Engineer: The target is a DUF3617 domain-containing protein from Ponticaulis: MRTGLLGALALVFSSTAAAQSISLTEGEWTHTRATAVHGDPEIETRTVCVTSDMSETDYTALAARFSEPLFCEPEGVTETETGASFTMNCGLGSMYRSGEGVINIQSAEAYTVEARARLNIPGSARIYSTITETATRTGDC

The starting design is a 65-residue minibinder: QSPEQKEERVQFLLFLGRLGKRLYEKLQKKRENGDDDDDDDEEYKNFNFEAFMEVNEESLEFAAQ

Predicted starting complex, target first:
């Protein structure tokens, strides 16, 4: 007596989101941010010292670092071929309600973030701010 | 919140205040130069500069905590 094969192997698959680590070179990084509400952007530049604690990172951390000055938190981070896309929700103290962005890694010494965020203005319908950031290693700390 | 994070947030909010003022000034110039009869900027026709600046000031108070 030989029983036939059970027809249903119901495999419960957890999706494997590979948290891909990103290695950024330690040193002084220059961040150039172009922000526009309507029309021409205005440019701001600042520097940050990337230490060993920040050198080994991931896309969620990069999205969080971008979102934090906006009082926003990344919500959905999805790996792409050259980086990641993300959404962000914004809360108390924010000029924004929500946004979305794309991180592109050019090298261990350069990346960009291109984002668009909806302003939180009473009485205004859908006004968006465009925020583009370039981060490059420019020296030693 | 570190001192560096607070400074970054404050500088960004001041920057946004300047951008809102420039938007307001551009919209004022459009009205002075004659009415555009198109709808290309419909969402900006009701830009409430006073409300924008009020939110900006509230955000600055929050960041200064």
């Amino acid at each position: 007596m030989r029983t036939g094969l059970l027809g249903a192997l119901a495999l419960v698959f957890s999706s494997t989101a590979a948290a891909q680590s990103i290695s950024l070179t330690e040193g002084e990084w220059t961040h150039t941010r172009a922000t526009a509400v309507h029309g021409d952007p205005e440019i701001e530049t600042r520097t940050v010292c990337v230490t060993s604690d920040m050198s080994e990172t991931d896309y969620t951390a990069l999205a969080a670092r971008f979102s934090e000055p906006l009082f926003c938190e990344p919500e959905g981070v999805t790996e792409t071929e050259t980086g990641a896309s993300f959404t962000m929700n914004c809360g108390l103290g924010s000029m924004y309600r929500s946004g979305e962005g794309v991180i592109n890694i050019q090298s261990a010494e350069a990346y960009t973030v291109e984002a668009r965020a909806r302003l939180n203005i009473p009485g205004s319908a859908r006004i968006y701010s465009t925020i583009t950031e370039t981060a490059t290693r420019t020296g030693d700390c | 919140q570190s001192p560096e994070q607070k400074e970054e947030r404050v500088q960004f909010l001041l920057f946004l205040g300047r951008l809102g003022k420039r938007l307001y000034e551009k919209l004022q110039k459009k009205r002075e130069n004659g009415d555009d009869d198109d709808d290309d900027d419909e969402e900006y026709k009701n830009f409430n500069f006073e409300a924008f600046m009020e939110v900006n000031e509230e955000s600055l108070e929050f960041a200064a905590q």

What is the site like?

Analyst: The target offers hydrophobic side chains, including Val37, Phe71, Met95, Tyr96, Leu119, Ile121 and Ile127, alongside charged ones such as Glu42, Arg46 and Glu68. The binder meets them with three helices and a loop. All structures and changes in binding here are computed, with no measurement to confirm them.

Engineer: Each trial mutates the parent, the best binder so far. What about alanine in place of Leu19, which in helix 1 touches target Thr35, Val37 and Glu42?

Analyst: Predicted affinity rises sharply, and this becomes the parent. Ala19 rests against target Ala36, while binder Phe12 gains target Thr35 and Pro69. The smaller side chain probably lets the helix settle better.

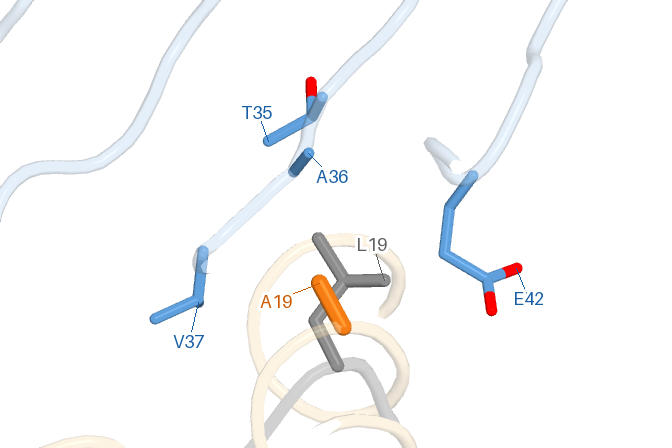
Alanine (orange) in place of Leu19 (gray), with target Thr35, Ala36, Val37 and Glu42 (blue). Only one of the repeated predictions is pictured each time, with dashes for its possible hydrogen bonds; the discussion ignores those that don't recur across predictions.

Engineer: And phenylalanine in place of Tyr44, which lies in helix 2 against target His38 and Ile127?

Analyst: It ranks far worse. Phe44 keeps both partners, so packing doesn't explain it. The missing hydroxyl may matter.

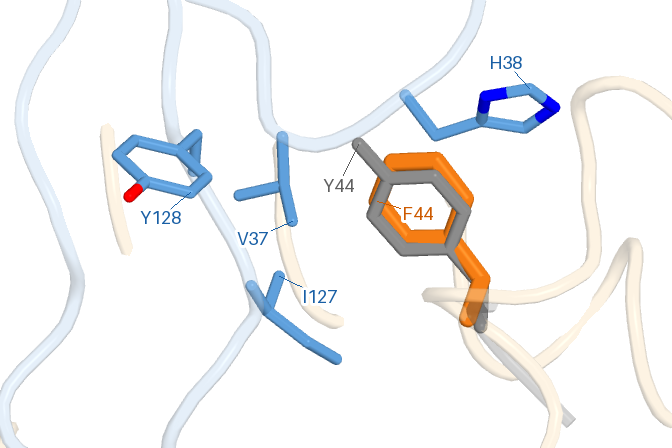
Phenylalanine in place of Tyr44, with target Val37, His38, Ile127 and Tyr128.

Engineer: In helix 3, Phe52 contacts target Val37, Met95, Leu119 and Ile121. What does isoleucine do there?

Analyst: It is predicted to diminish binding greatly, and no reliable pose emerges. A short, branched side chain probably cannot span that hydrophobic patch.

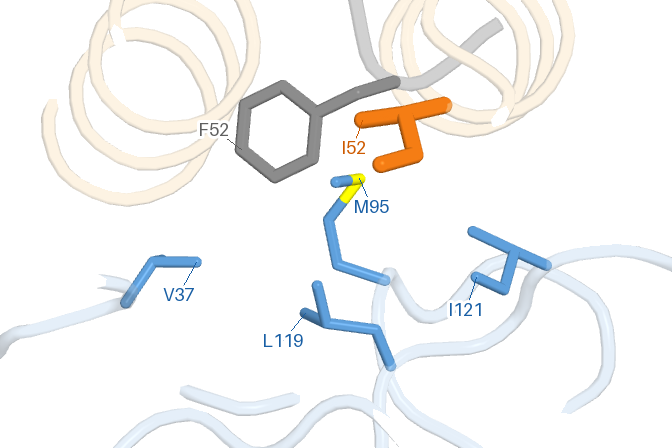
Isoleucine in place of Phe52, with target Val37, Met95, Leu119 and Ile121.

Engineer: Further along, Ser59 hydrogen-bonds to the backbone of target Gly93. Alanine in its place?

Analyst: That is computed to be highly unfavorable. Ala59 only grazes target Gly93 and Met95, and losing the hydroxyl's bond is the likely cost.

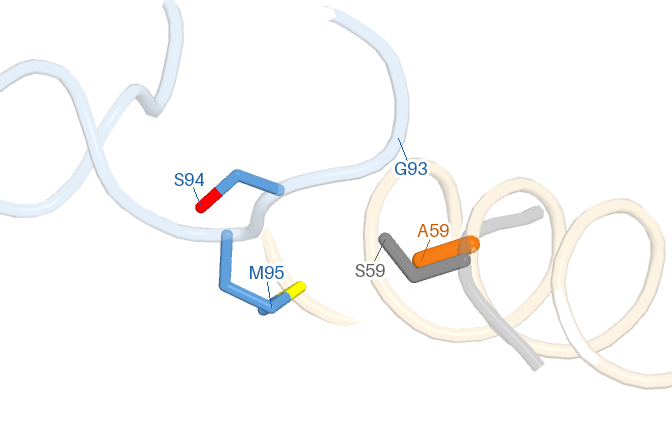
Alanine in place of Ser59, with target Gly93, Ser94 and Met95.

Engineer: How about isoleucine in place of Leu16, the helix 1 residue against target Met95 and Tyr96?

Analyst: Predicted affinity falls steeply. Ile16 keeps Met95 but trades Tyr96 for Val37, and binder Phe52 loses Val37. Branching nearer the backbone seems to upset the shared packing.

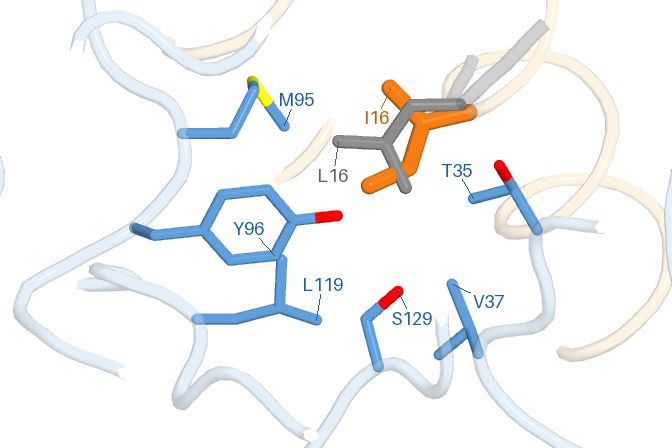
Isoleucine in place of Leu16, with target residues including Val37, Met95 and Tyr96.

Engineer: On the same helix, Leu23 touches target Val37 and His38. What if it becomes lysine?

Analyst: The variant is far inferior by the score, with an uncertain placement. A charged group presumably suits the contact with valine poorly.

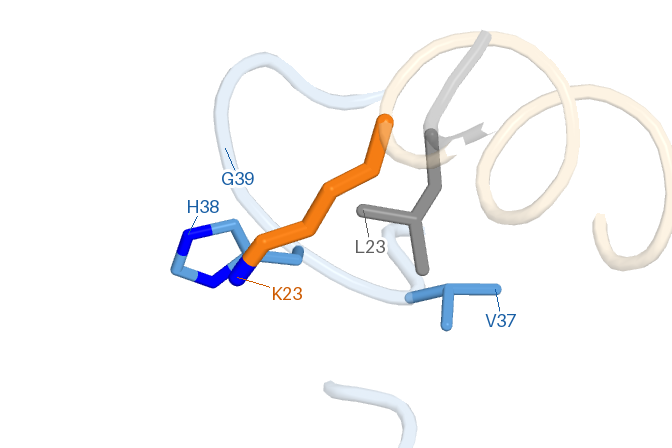
Lysine in place of Leu23, laid onto the parent's pose, with target Val37, His38 and Gly39.

Engineer: What about leucine in place of Phe47, the loop residue that leans on target Ile127?

Analyst: It ranks much worse and has no dependable pose. The ring may provide reach, or brace the binder's loop, in a way leucine cannot.

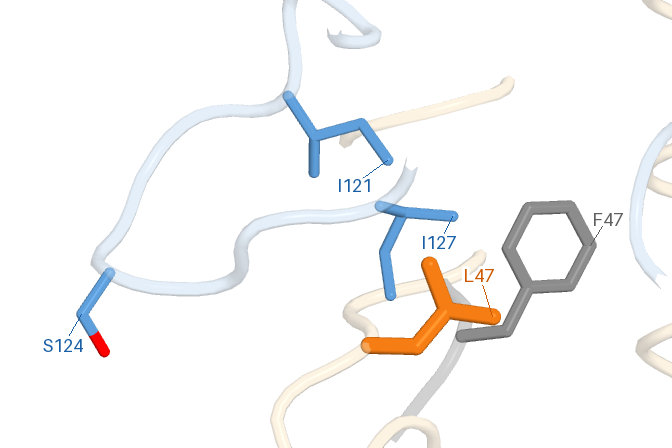
Leucine in place of Phe47, with target Ile121, Ser124 and Ile127.

Engineer: And glycine in place of Ala19, now against target Ala36?

Analyst: Predicted affinity drops a long way, and the complex cannot be modelled with confidence. Glycine removes the contacting methyl and tends to destabilize helices; either could be responsible.

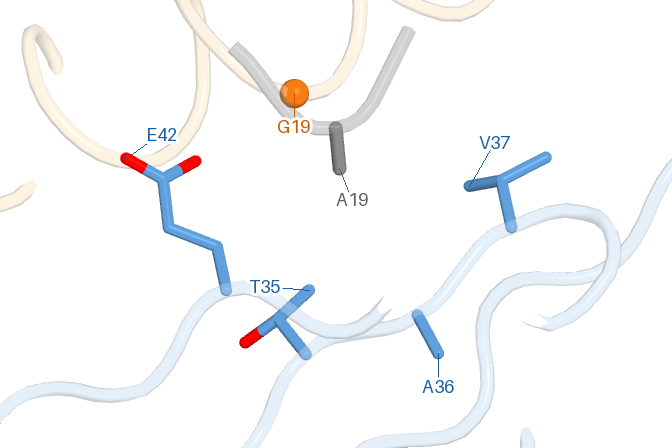
Glycine in place of Ala19, with target Thr35, Ala36, Val37 and Glu42.

Engineer: Early in helix 1, Arg9 hydrogen-bonds to the backbone of target Glu68 and lies against Pro69 and Phe71. How does asparagine fare?

Analyst: It is computed to be very unfavorable, leaving the pose in doubt. Asparagine is probably too short to combine that packing and bonding, and it lacks the charge to complement Glu68.

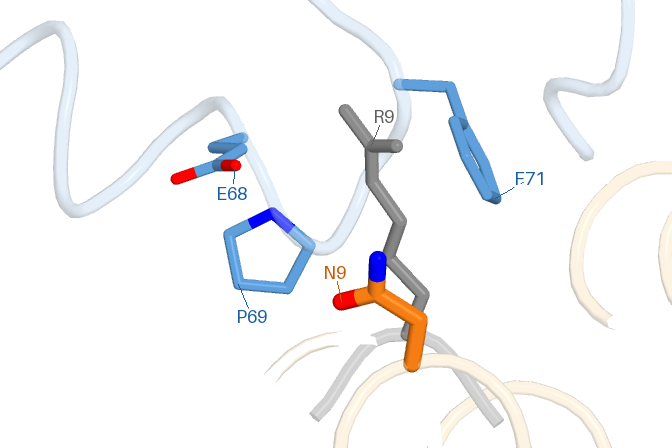
Asparagine in place of Arg9, with target Glu68, Pro69 and Phe71.

Engineer: What about methionine in place of Phe52, against target Val37, Met95, Leu119 and Ile121?

Analyst: This ranks far below the parent, with no trustworthy pose. Methionine is long and hydrophobic, but its flexible chain may be a poor substitute for a flat ring.

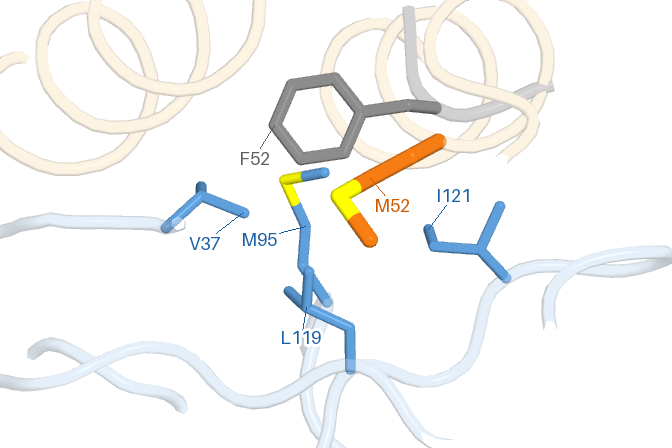
Methionine in place of Phe52, laid onto the parent's pose, with target Val37, Met95, Leu119 and Ile121.

Engineer: And leucine in place of Phe52, on that same patch?

Analyst: Leucine is predicted to diminish binding severely, and its placement is also unresolved. Being hydrophobic appears insufficient without phenylalanine's size and shape.

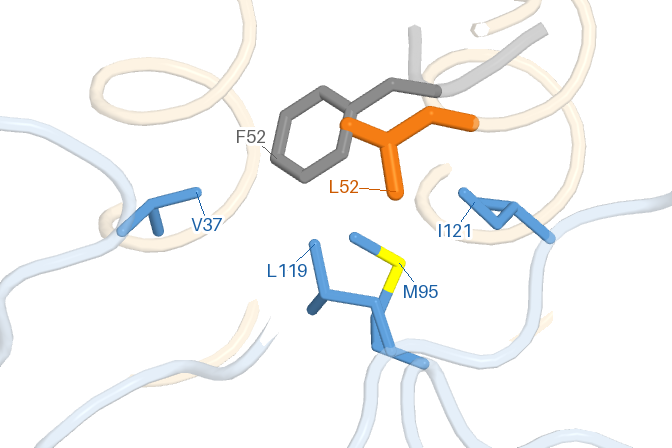
Leucine in place of Phe52, with target Val37, Met95, Leu119 and Ile121.

Engineer: Suppose phenylalanine goes in place of Ala19, beside target Ala36?

Analyst: That is much inferior by the score, and no convincing pose appears. The ring likely needs more room than exists between the helix and the target's strand.

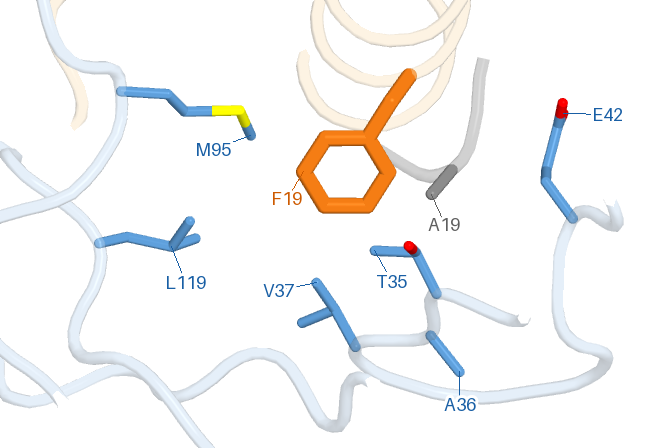
Phenylalanine in place of Ala19, with target residues including Thr35, Ala36, Val37 and Glu42.

Engineer: What about valine for Ala19, at that same contact with Ala36?

Analyst: Predicted affinity falls markedly. Val19 touches target Val37 and Glu42, as leucine did, and binder Arg18 loses its salt bridge to Glu42. Even modest extra bulk seems to shift the helix.

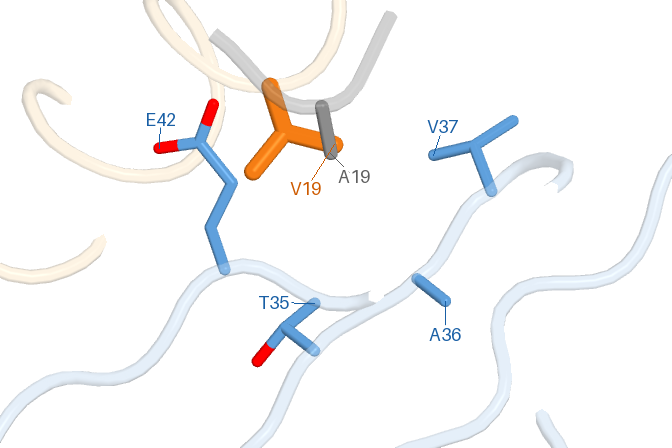
Valine in place of Ala19, with target Thr35, Ala36, Val37 and Glu42.

Engineer: In helix 3, Ala51 just brushes target Ile121 and Pro122. Isoleucine in its place?

Analyst: It ranks worse. Ile51 packs against both, but the backbone of binder Asn48 loses a hydrogen bond to target Ser124. The added bulk may nudge the binder's loop away.

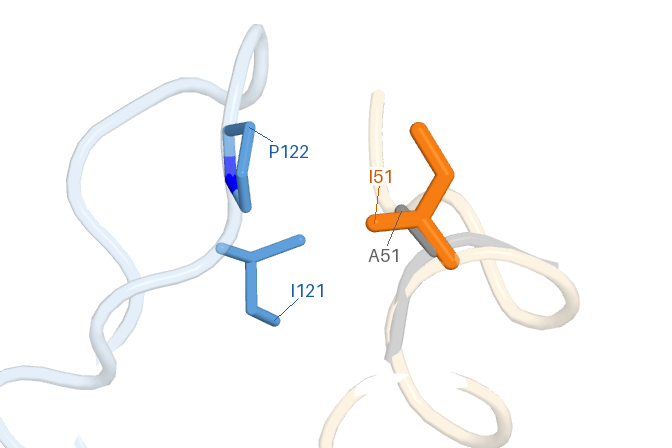
Isoleucine in place of Ala51, with target Ile121 and Pro122.

Engineer: What does histidine do in place of Tyr44, against target His38 and Ile127?

Analyst: It is computed to be unfavorable. His44 retains both contacts, so the cause is unclear. Like phenylalanine, it lacks tyrosine's far-reaching hydroxyl, though its polar ring may partly compensate.

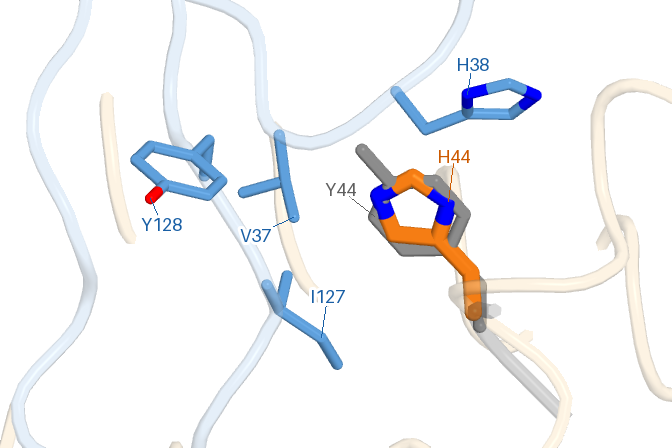
Histidine in place of Tyr44, with target Val37, His38, Ile127 and Tyr128.

Engineer: How about leucine in place of Val55, which in helix 3 touches target Ile121?

Analyst: It is predicted to boost binding and becomes the parent. Leu55 reaches target Met95 and Asn120, and the backbone of binder Asn46 gains a hydrogen bond to target Ser124, although binder Phe47 leaves Ile127. Leucine's longer reach and greater liking for helices may both help.

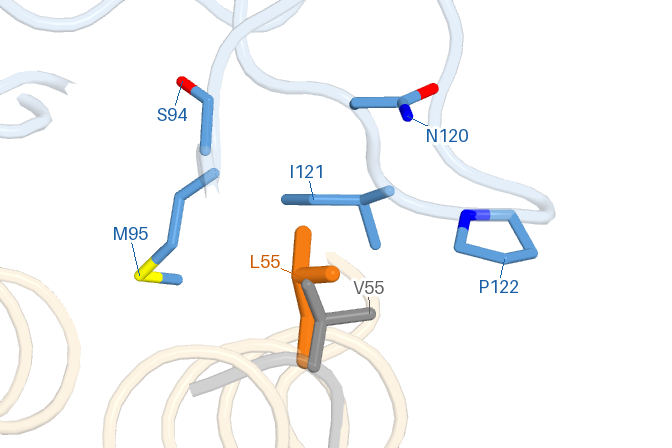
Leucine in place of Val55, with target Ser94, Met95, Asn120, Ile121 and Pro122.

Engineer: And aspartate in place of Asn46, the loop residue whose backbone bonds to target Ser124?

Analyst: Predicted affinity is essentially unchanged, so asparagine stays. Asp46 keeps the bond, probably because a backbone interaction depends little on the side chain.

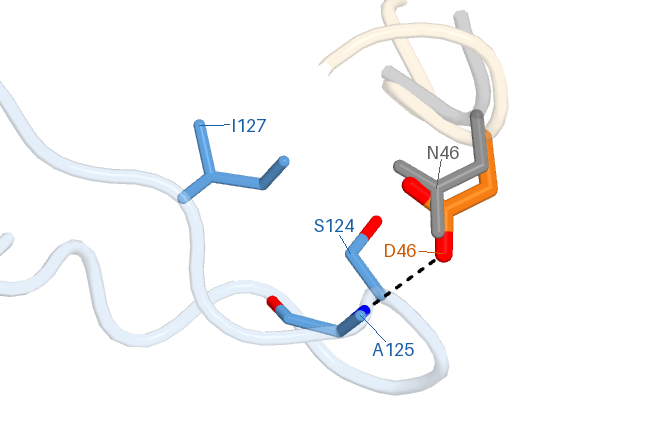
Aspartate in place of Asn46, with target Ser124, Ala125 and Ile127.

Engineer: What about tyrosine in place of Phe52, which still contacts target Val37, Met95, Leu119 and Ile121?

Analyst: It ranks far worse. Tyr52 loses Val37 while keeping the others, and binder Glu8 loses a salt bridge to target Arg65. A hydroxyl in this hydrophobic patch likely displaces the ring.

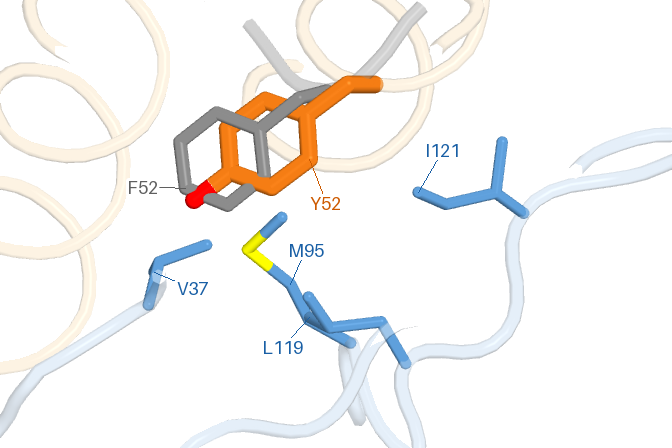
Tyrosine in place of Phe52, with target Val37, Met95, Leu119 and Ile121.

Engineer: Which design is best overall?

Analyst: The one with two mutations, alanine in place of Leu19 and leucine in place of Val55. It ranks far better than the start, and its interface is predicted with confidence: QSPEQKEERVQFLLFLGRAGKRLYEKLQKKRENGDDDDDDDEEYKNFNFEAFMELNEESLEFAAQ

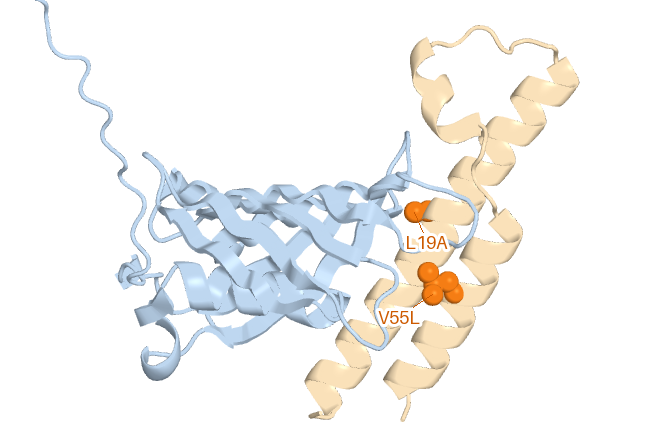
The final complex, with the target pale blue, the binder pale orange and the side chains that differ from the start as orange spheres.

Engineer: So what does this target want from a binder?

Analyst: The predictions favor closely fitted hydrophobic side chains around target Val37 and Met95. On the binder, that means phenylalanine at 52 and leucine at 16, 23 and 55, with phenylalanine at 47 near target Ile121. Position 19 suits alanine, small enough to fit against the target's strand while still supporting the helix. Binder Phe12, Phe15 and Phe62 also pack against the target, though no trial tests them.

The favored polar residues on the binder are Arg9 beside target Glu68, Ser59 bonding to the backbone of target Gly93, and Tyr44, which in the final model hydrogen-bonds to the backbones of target Val37 and Tyr128. Position 46 accepts asparagine or aspartate.

The predictions argue against glycine or added bulk at 19, isoleucine at 16 or 51, lysine at 23, a short side chain at 9, and removing the hydroxyl at 44 or 59. They also disfavor an aliphatic replacement for the ring at 47 or 52, or an added hydroxyl at 52.